Side-chain preferences of a minibinder against RimM

RimM is a bacterial ribosome maturation factor that assists assembly of the small ribosomal subunit. The site examined here spans strands, loops and short helices, and mixes hydrophobic patches with many acidic side chains.

The target sequence was: MYSEEQLVKPDYPGECINIGKILRPRGVCGEVKVLPLTDIPGRFNQLDEVYVEMAADETWTLVIEEVRSYKGCVYLRFQGLDSVEAVEALRGKYLQVERTQSPELPENEFYHFEIIGAAVYTEEDLYLGTVSEIIETGAHDIFVVQGVEREYLIPFHPDFVTYIDRKAARITVHPLEGLLDL

The starting minibinder was: ERRRDRDPASDRPYAERMGDILGDDPQYRGYMRDGEAGRVSEESAERRVRRHLVDRLREIEAERDRRPQ

This is the structural model for those sequences.
Amino acid sequence: MYSEEQLVKPDYPGECINIGKILRPRGVCGEVKVLPLTDIPGRFNQLDEVYVEMAADETWTLVIEEVRSYKGCVYLRFQGLDSVEAVEALRGKYLQVERTQSPELPENEFYHFEIIGAAVYTEEDLYLGTVSEIIETGAHDIFVVQGVEREYLIPFHPDFVTYIDRKAARITVHPLEGLLDL
Amino acid sequence: ERRRDRDPASDRPYAERMGDILGDDPQYRGYMRDGEAGRVSEESAERRVRRHLVDRLREIEAERDRRPQ
């Protein structure tokens, strides 16, 4: 019954990535306060539209009319949503873009969505698992690699992550004595 | 669109590179000073740094296992 590609519609959540979280309405004209979830400077100023998943099968496309940045916060107003009542349903929702709308990165920079789900191998082609999580430590991030029987914690550092094939979604790691025993 | 940098490859000593992975920790600097001063071999200093790194990673894993899921 399932076709292999029927679930790749533009409003299907698996093809979108979060770039902000709507915290609450601000003022009386439909402005909302947004917590940015993107590291790209001025990202919201670069966008005409965003998606919001209102329910499992209901995605809204919102046209951005105004963007303000103030003291580390982003404030947005959307076309046609001009009152507190109009935007109250957006409280707590995520603003999304399609994965393909993300700018290309330099060779040594990677999006989280390029890393999560990638297959991890040693330099000897031993399959370890897939990246299930990235732990932020304040210094180097740690990839959590979920194998069949265990997890591996791999620091994101050239001594441990030797290559990332963006196209193949494959990460090559260098085993360190004691590290694979975690 | 969260982004992460992989640091460039470096010619710095192994112990120094390992000491940077999980952030500032006075114990890494102690091990590196001992190696630089000749109080232990470079190989011994590197082994101490590596062991400390593994211990810190095990602490992180243990903390994850205690999280509610």
């Amino acid at each position: 019954m399932y076709s292999e590609e029927q679930l790749v519609k533009p409003d299907y959540p698996g093809e979108c990535i979060n770039i902000g979280k709507i915290l609450r309405p601000r003022g009386v004209c439909g402005e909302v306060k947004v917590l940015p979830l993107t590291d790209i400077p001025g990202r919201f100023n670069q966008l005409d539209e965003v998606y919001v998943e209102m329910a499992a099968d209901e995605t809204w496309t919102l046209v951005i009319e105004e963007v303000r940045s103030y003291k580390g916060c982003v404030y947005l107003r959307f076309q046609g949503l001009d009152s507190v009542e109009a935007v109250e349903a957006l409280r707590g929702k995520y603003l999304q873009v399609e994965r393909t709308q993300s700018p290309e990165l330099p060779e040594n920079e990677f999006y989280h969505f390029e890393i999560i789900g990638a297959a991890v191998y040693t330099e000897e082609d031993l399959y370890l698992g897939t990246v299930s999580e990235i732990i932020e430590t304040g210094a180097h991030d740690i990839f959590v690699v979920q194998g069949v029987e265990r997890e591996y914690l791999i620091p994101f550092h050239p001594d441990f992550v030797t290559y990332i094939d963006r196209k193949a979604a494959r990460i090559t790691v260098h085993p360190l004595e004691g590290l694979l025993d975690l | 669109e969260r982004r992460r940098d992989r640091d460039p490859a470096s010619d710095r000593p192994y112990a120094e590179r390992m000491g940077d992975i999980l952030g500032d920790d006075p114990q890494y600097r102690g091990y590196m000073r001992d190696g630089e001063a000749g109080r232990v071999s470079e190989e011994s200093a590197e082994r101490r740094v590596r062991r400390h790194l593994v211990d810190r990673l095990r602490e992180i894993e243990a903390e994850r296992d205690r999280r509610p899921q």

All structures and effects on binding came from a model's predictions, and none was measured. The binder has 69 residues, so higher numbers always denote the target; lower numbers denote the binder unless marked otherwise. Each mutant was built on, and compared with, the best design so far.

The first mutant, D20K/L57F, was less likely to bind than the starting design, by the model. The backbone of D20 had hydrogen-bonded to target H140, and L57 had rested against I142, P155 and L179. The mutant could not be placed reliably, and neither mutation could be blamed individually.

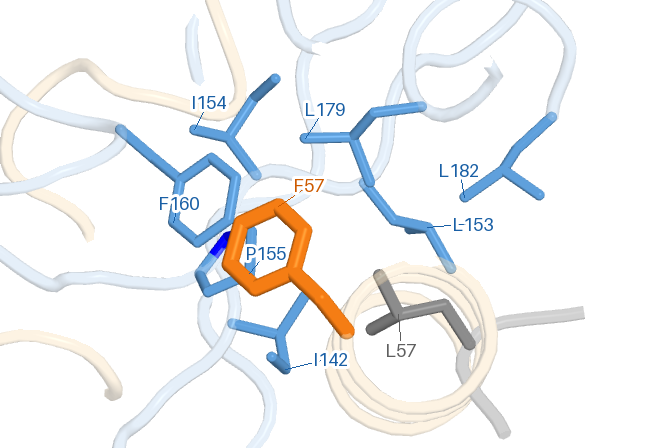
L57F is overlaid on the earlier pose near target I142, P155 and L179, with the old side chain gray, the new one orange and target residues blue. In every panel, a dashed line is a polar contact in that particular model; some don't hold up in repeat predictions, and the text doesn't count them.

D5R made predicted binding far more likely and was carried forward. In the binder's N-terminal strand, aspartate had sat close to the similarly charged target E109, whereas arginine lay against N108 and E109. Relief of charge repulsion probably explained the gain.

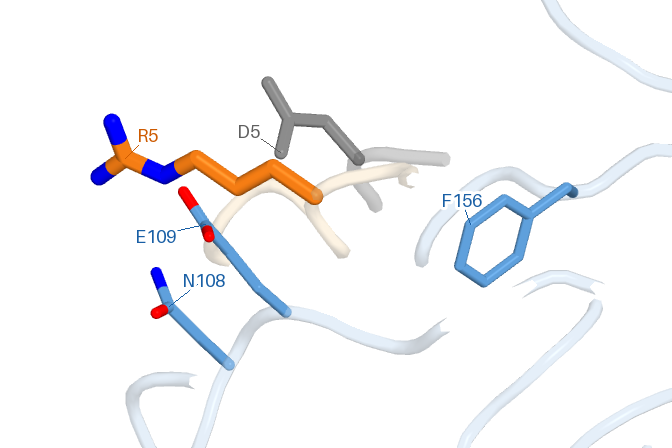
D5R is shown with target N108, E109 and F156.

R4D/E61R was more likely to bind, by the model, and both mutations were kept. Position 4 lost salt bridges to target D39, E136 and D141, although it gained a hydrogen bond to H112. In the third helix, position 61 exchanged one like-charged neighbor, E151, for another, R150, and met L153 and L182. The contributions of the two mutations were not separated.

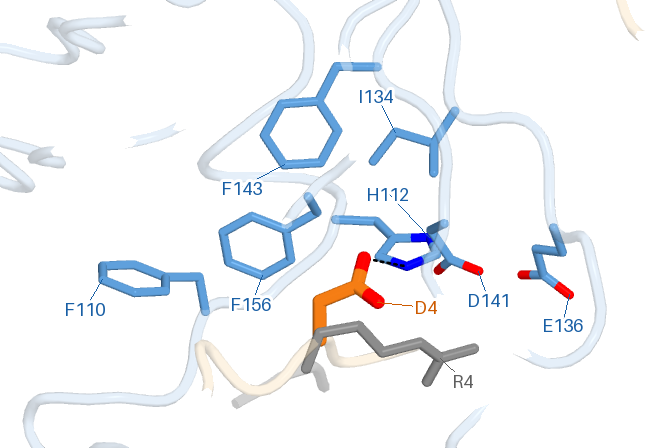
R4D is shown among target H112, E136, D141 and F156.

With R5E/D20R, the model judged binding far less likely. R5 had contacted target E109, and D20 had hydrogen-bonded to H140 and H157. No dependable pose emerged, but returning an acid beside E109 may have hurt, as may losing D20.

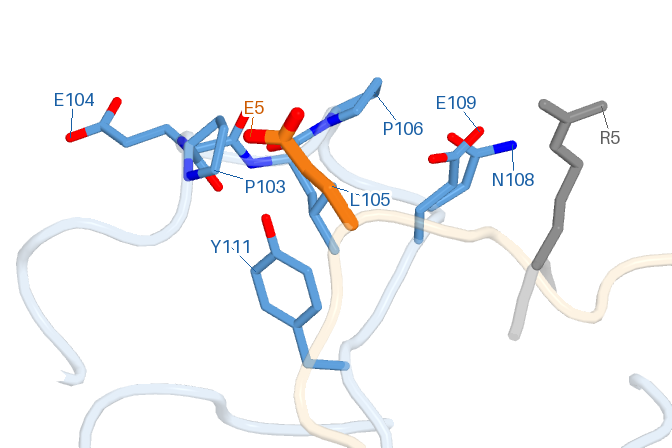
R5E is overlaid on the earlier pose beside target N108 and E109.

D4L/L57A was far less likely to bind in the prediction. Leucine at position 4 reached the hydrophobic target residues I134 and F143, while alanine at 57 gave up P155 and L182. Lost packing under the third helix was a plausible cause, although neither mutation was tested alone.

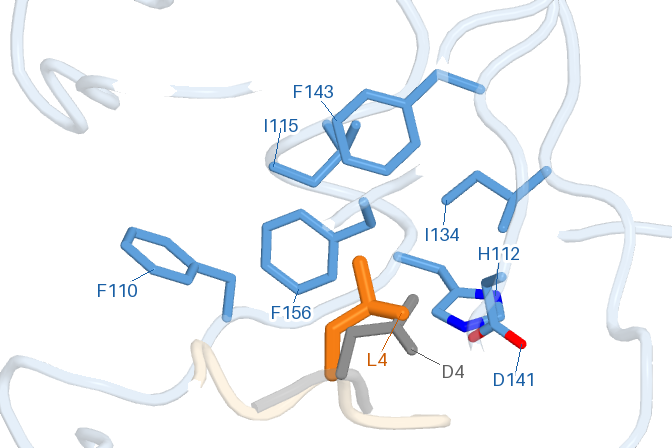
D4L appears with target I134, D141, F143 and F156.

D7P left the modelled likelihood of binding about the same and was not adopted here. This loop position lost its hydrogen bond to target H140 but stayed against P158, suggesting that the bond was dispensable.

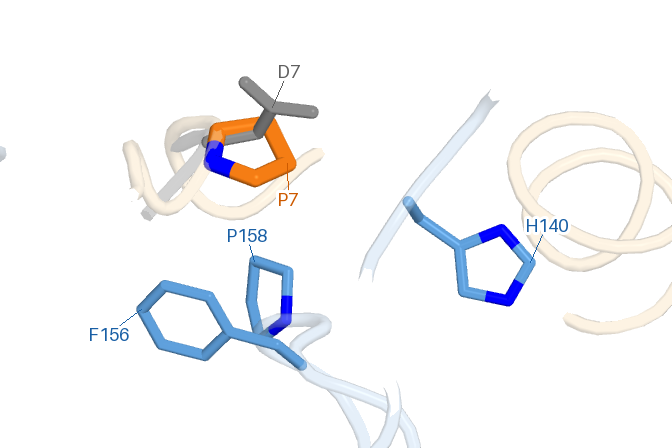
D7P appears beside target H140 and P158.

D7M made binding less likely, according to the model. Like proline, methionine kept target P158 and lost H140, so the local contacts did not explain the difference. Farther away, binder V54 and R61 both lost touch with L182.

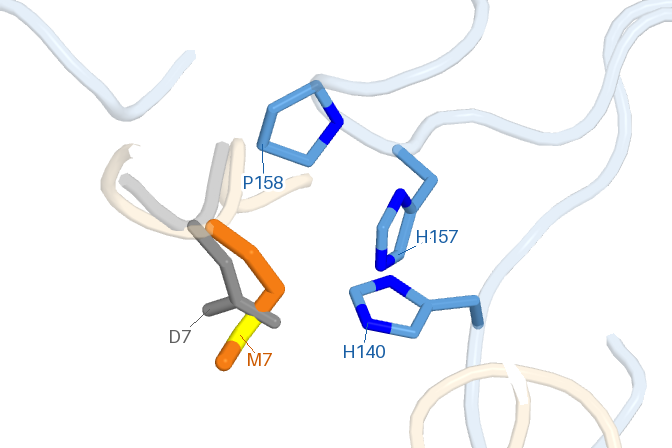
D7M is drawn with target H140, H157 and P158.

The model found D4V/D7P more likely to bind, and it became the best design so far. Valine preserved the backbone hydrogen bond to target F110, fitted against F110, I134 and F156, and removed a negative charge beside D141. Proline lay against H157 and P158. Since D7P alone had been neutral, valine probably supplied the gain, though the two may have cooperated.

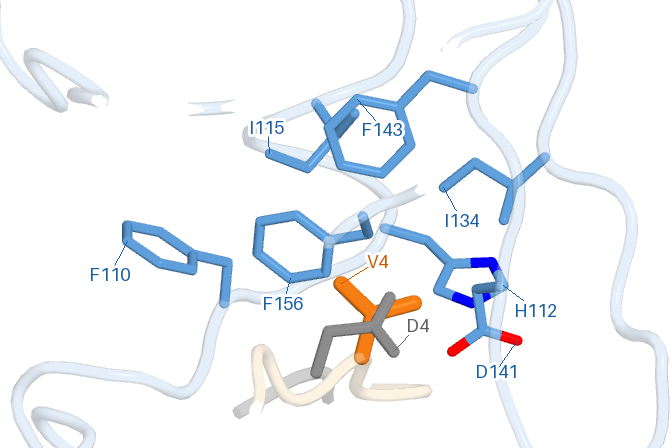
D4V is drawn among target F110, I134, D141 and F156.

D20N, in the first helix, was predicted to be far less likely to bind. Aspartate had touched and hydrogen-bonded to target H157, whereas asparagine made only a backbone hydrogen bond to H140. Because the two are similar in size, the result pointed to a need for the carboxylate near these histidines.

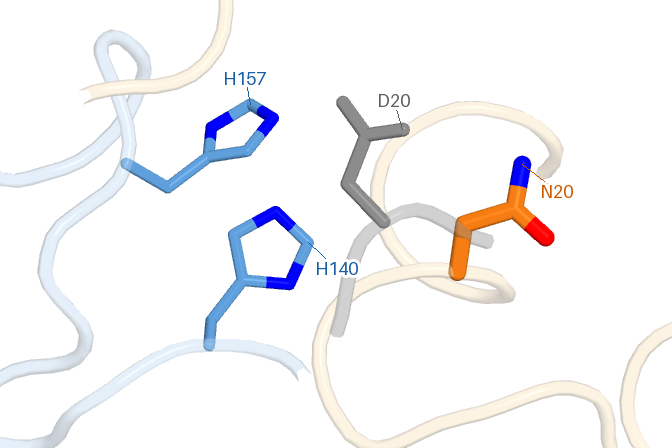
D20N is shown with target H140 and H157.

R2Q made no appreciable difference to predicted binding, and arginine stayed. Glutamine lost the salt bridge to target E136 but retained both the packing and the backbone hydrogen bond with H112, so the bridge apparently added little.

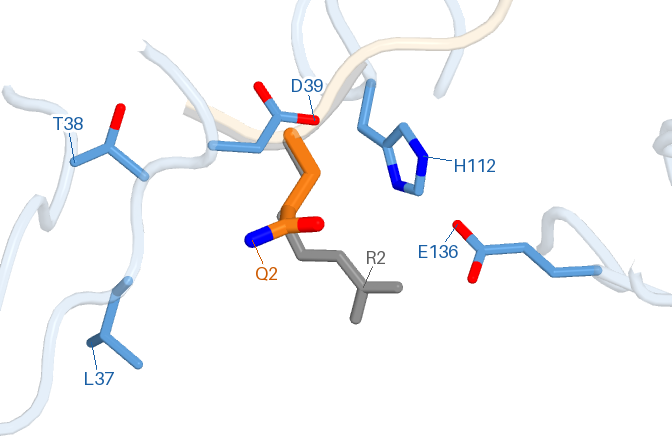
R2Q is shown near target H112 and E136.

R50K/L57W was about as likely to bind as its parent, by the model, and was set aside. Lysine maintained the contact with target L176. Tryptophan kept leucine's partners, added H140, L153 and L179, and hydrogen-bonded to the L153 backbone. The patch seemed to accommodate a large ring, although the pair brought no net benefit.

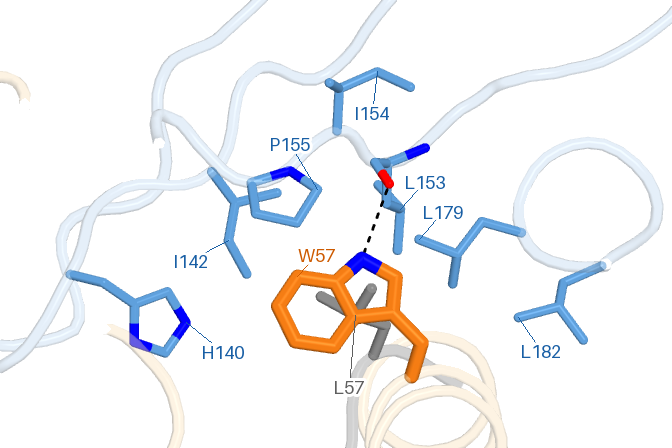
L57W appears among target I142, L153, P155, L179 and L182.

R6Y lowered the predicted likelihood of binding. Tyrosine still lay along target F156, H157 and P158 and also reached F110, but arginine's hydrogen bond to the V161 backbone was gone. Aromatic packing apparently could not replace the polar bonding of the long arginine side chain.

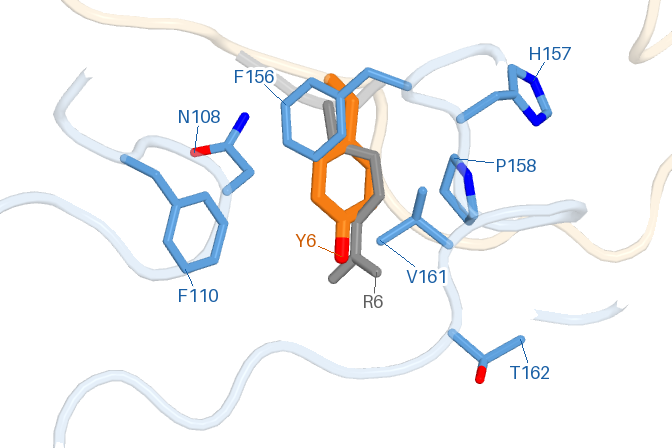
R6Y appears with target N108, F110, F156 and V161.

For R3V, the model's verdict was essentially unchanged, and the mutation was not kept. Valine lost the salt bridges to target D39 and E109 but held a backbone hydrogen bond to the former and still touched L105 and Y111. A new bridge from binder R5 to E109 may have compensated.

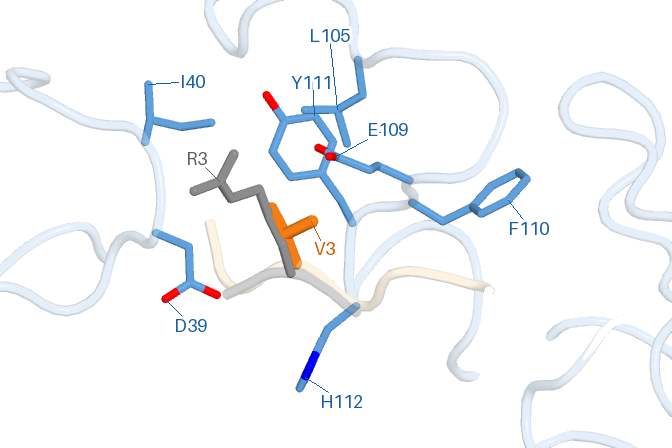
R3V is drawn with target D39, L105, E109 and Y111.

P7R/R17L came out far less likely to bind in the model. Position 7 left target H157 and P158 for H140, while position 17 lost its salt bridge to D159 and its backbone hydrogen bond to H157. Both mutations gave up contacts with the same target loop, and either could have been responsible.

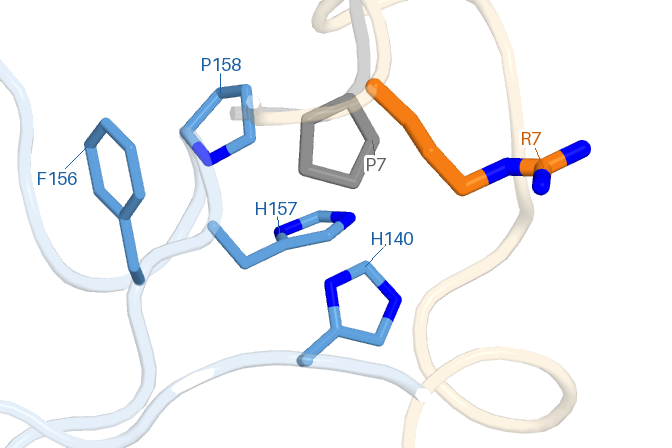
P7R is drawn beside target H140, H157 and P158.

R17K/I21T made modelled binding far less likely. Lysine preserved the salt bridge to target D159, though not the backbone bond to H157. Threonine kept P155 but lacked isoleucine's contacts with H157 and F160. A smaller, more polar residue at 21 was a reasonable suspect, but its effect was not isolated.

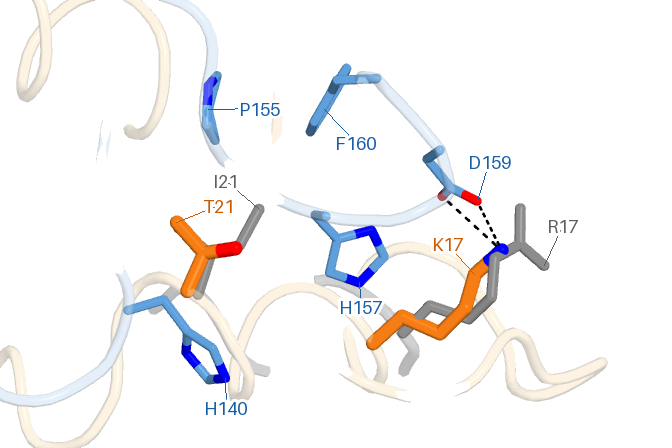
R17K and I21T are shown with target P155, H157, D159 and F160.

I60E was neither more nor less likely to bind, by the model, and isoleucine remained. Isoleucine had covered target I135 and I142; glutamate lay against T137 and I142 and hydrogen-bonded to H140, apparently an even exchange.

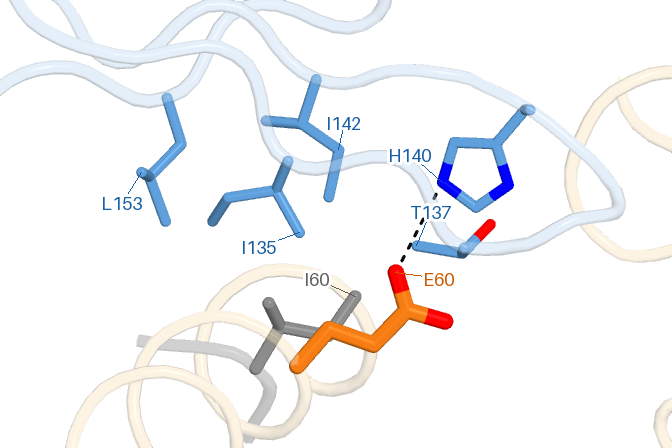
I60E is shown among target I135, T137, H140 and I142.

With I60G, predicted binding became less likely. Glycine lost target I135 and I142 and only grazed L153. The position seemed to need a side chain that reached I142, and glycine may also have destabilized the helix.

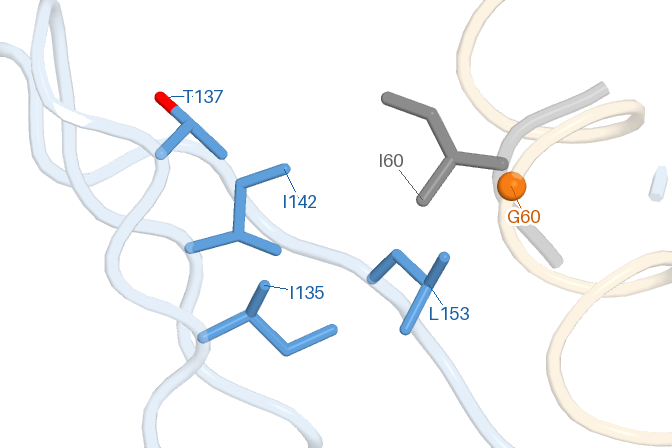
I60G appears near target I135, I142 and L153.

The model rated P7Y less likely to bind. Tyrosine retained target H157 and P158 and added a hydrogen bond to the A139 backbone, but binder R6 lost a hydrogen bond to N108 and A9 left P158. The bulky ring may have displaced the surrounding binder loop.

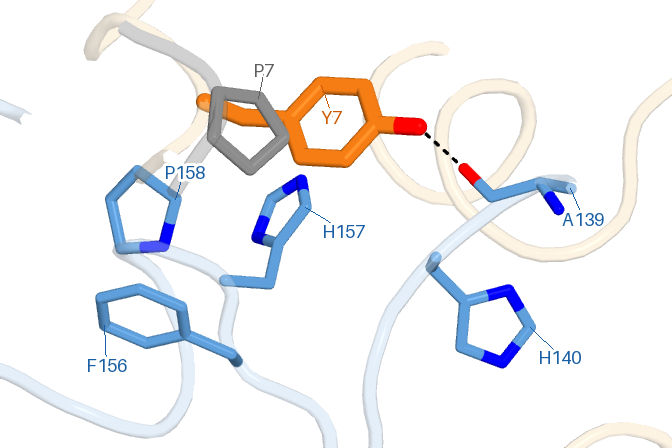
P7Y appears with target A139, H157 and P158.

The best design overall was the one obtained with D4V/D7P. It carried R4V/D5R/D7P/E61R relative to the start and was far more likely to bind, by the model, with a confidently predicted interface.

Its sequence was: ERRVRRPPASDRPYAERMGDILGDDPQYRGYMRDGEAGRVSEESAERRVRRHLVDRLREIRAERDRRPQ

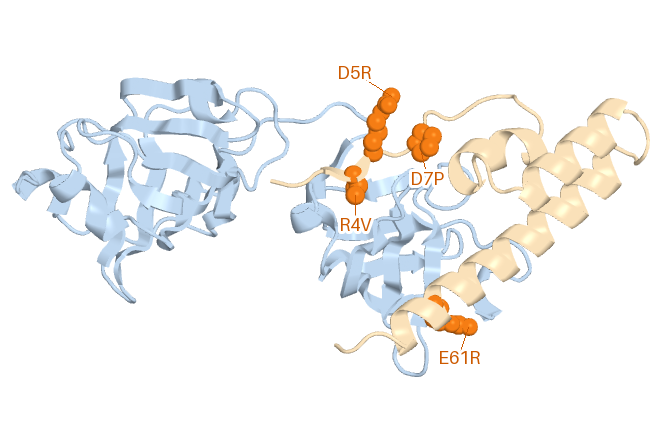
The final complex is shown with the target pale blue, the binder pale orange and side chains that differ from the start as orange spheres.

Taken together, the predictions favored an N-terminal segment held by backbone hydrogen bonds to target N108, F110 and H112. Within it, they preferred a compact hydrophobic valine at 4, arginine rather than an acid at 5 beside E109, and arginine over tyrosine at 6. Positions 2 and 3 could spare their salt bridges. Position 7 suited proline or aspartate, whereas every mutant with a larger side chain there fared worse.

In the first helix, the predictions favored aspartate at 20, where even asparagine was costly. Paired mutations also supported keeping arginine at 17 against target D159 and isoleucine at 21 against F160. In the third helix, the favored designs covered the hydrophobic surface around I142, L153 and P155 with a substantial nonpolar residue at 57, a side chain such as isoleucine or glutamate at 60, and arginine at 61, although the evidence for 57 and 61 came only from pairs. The clearest things to avoid, by the model, were negative charge at 5, bulk at 7, loss of the carboxylate at 20 and glycine at 60.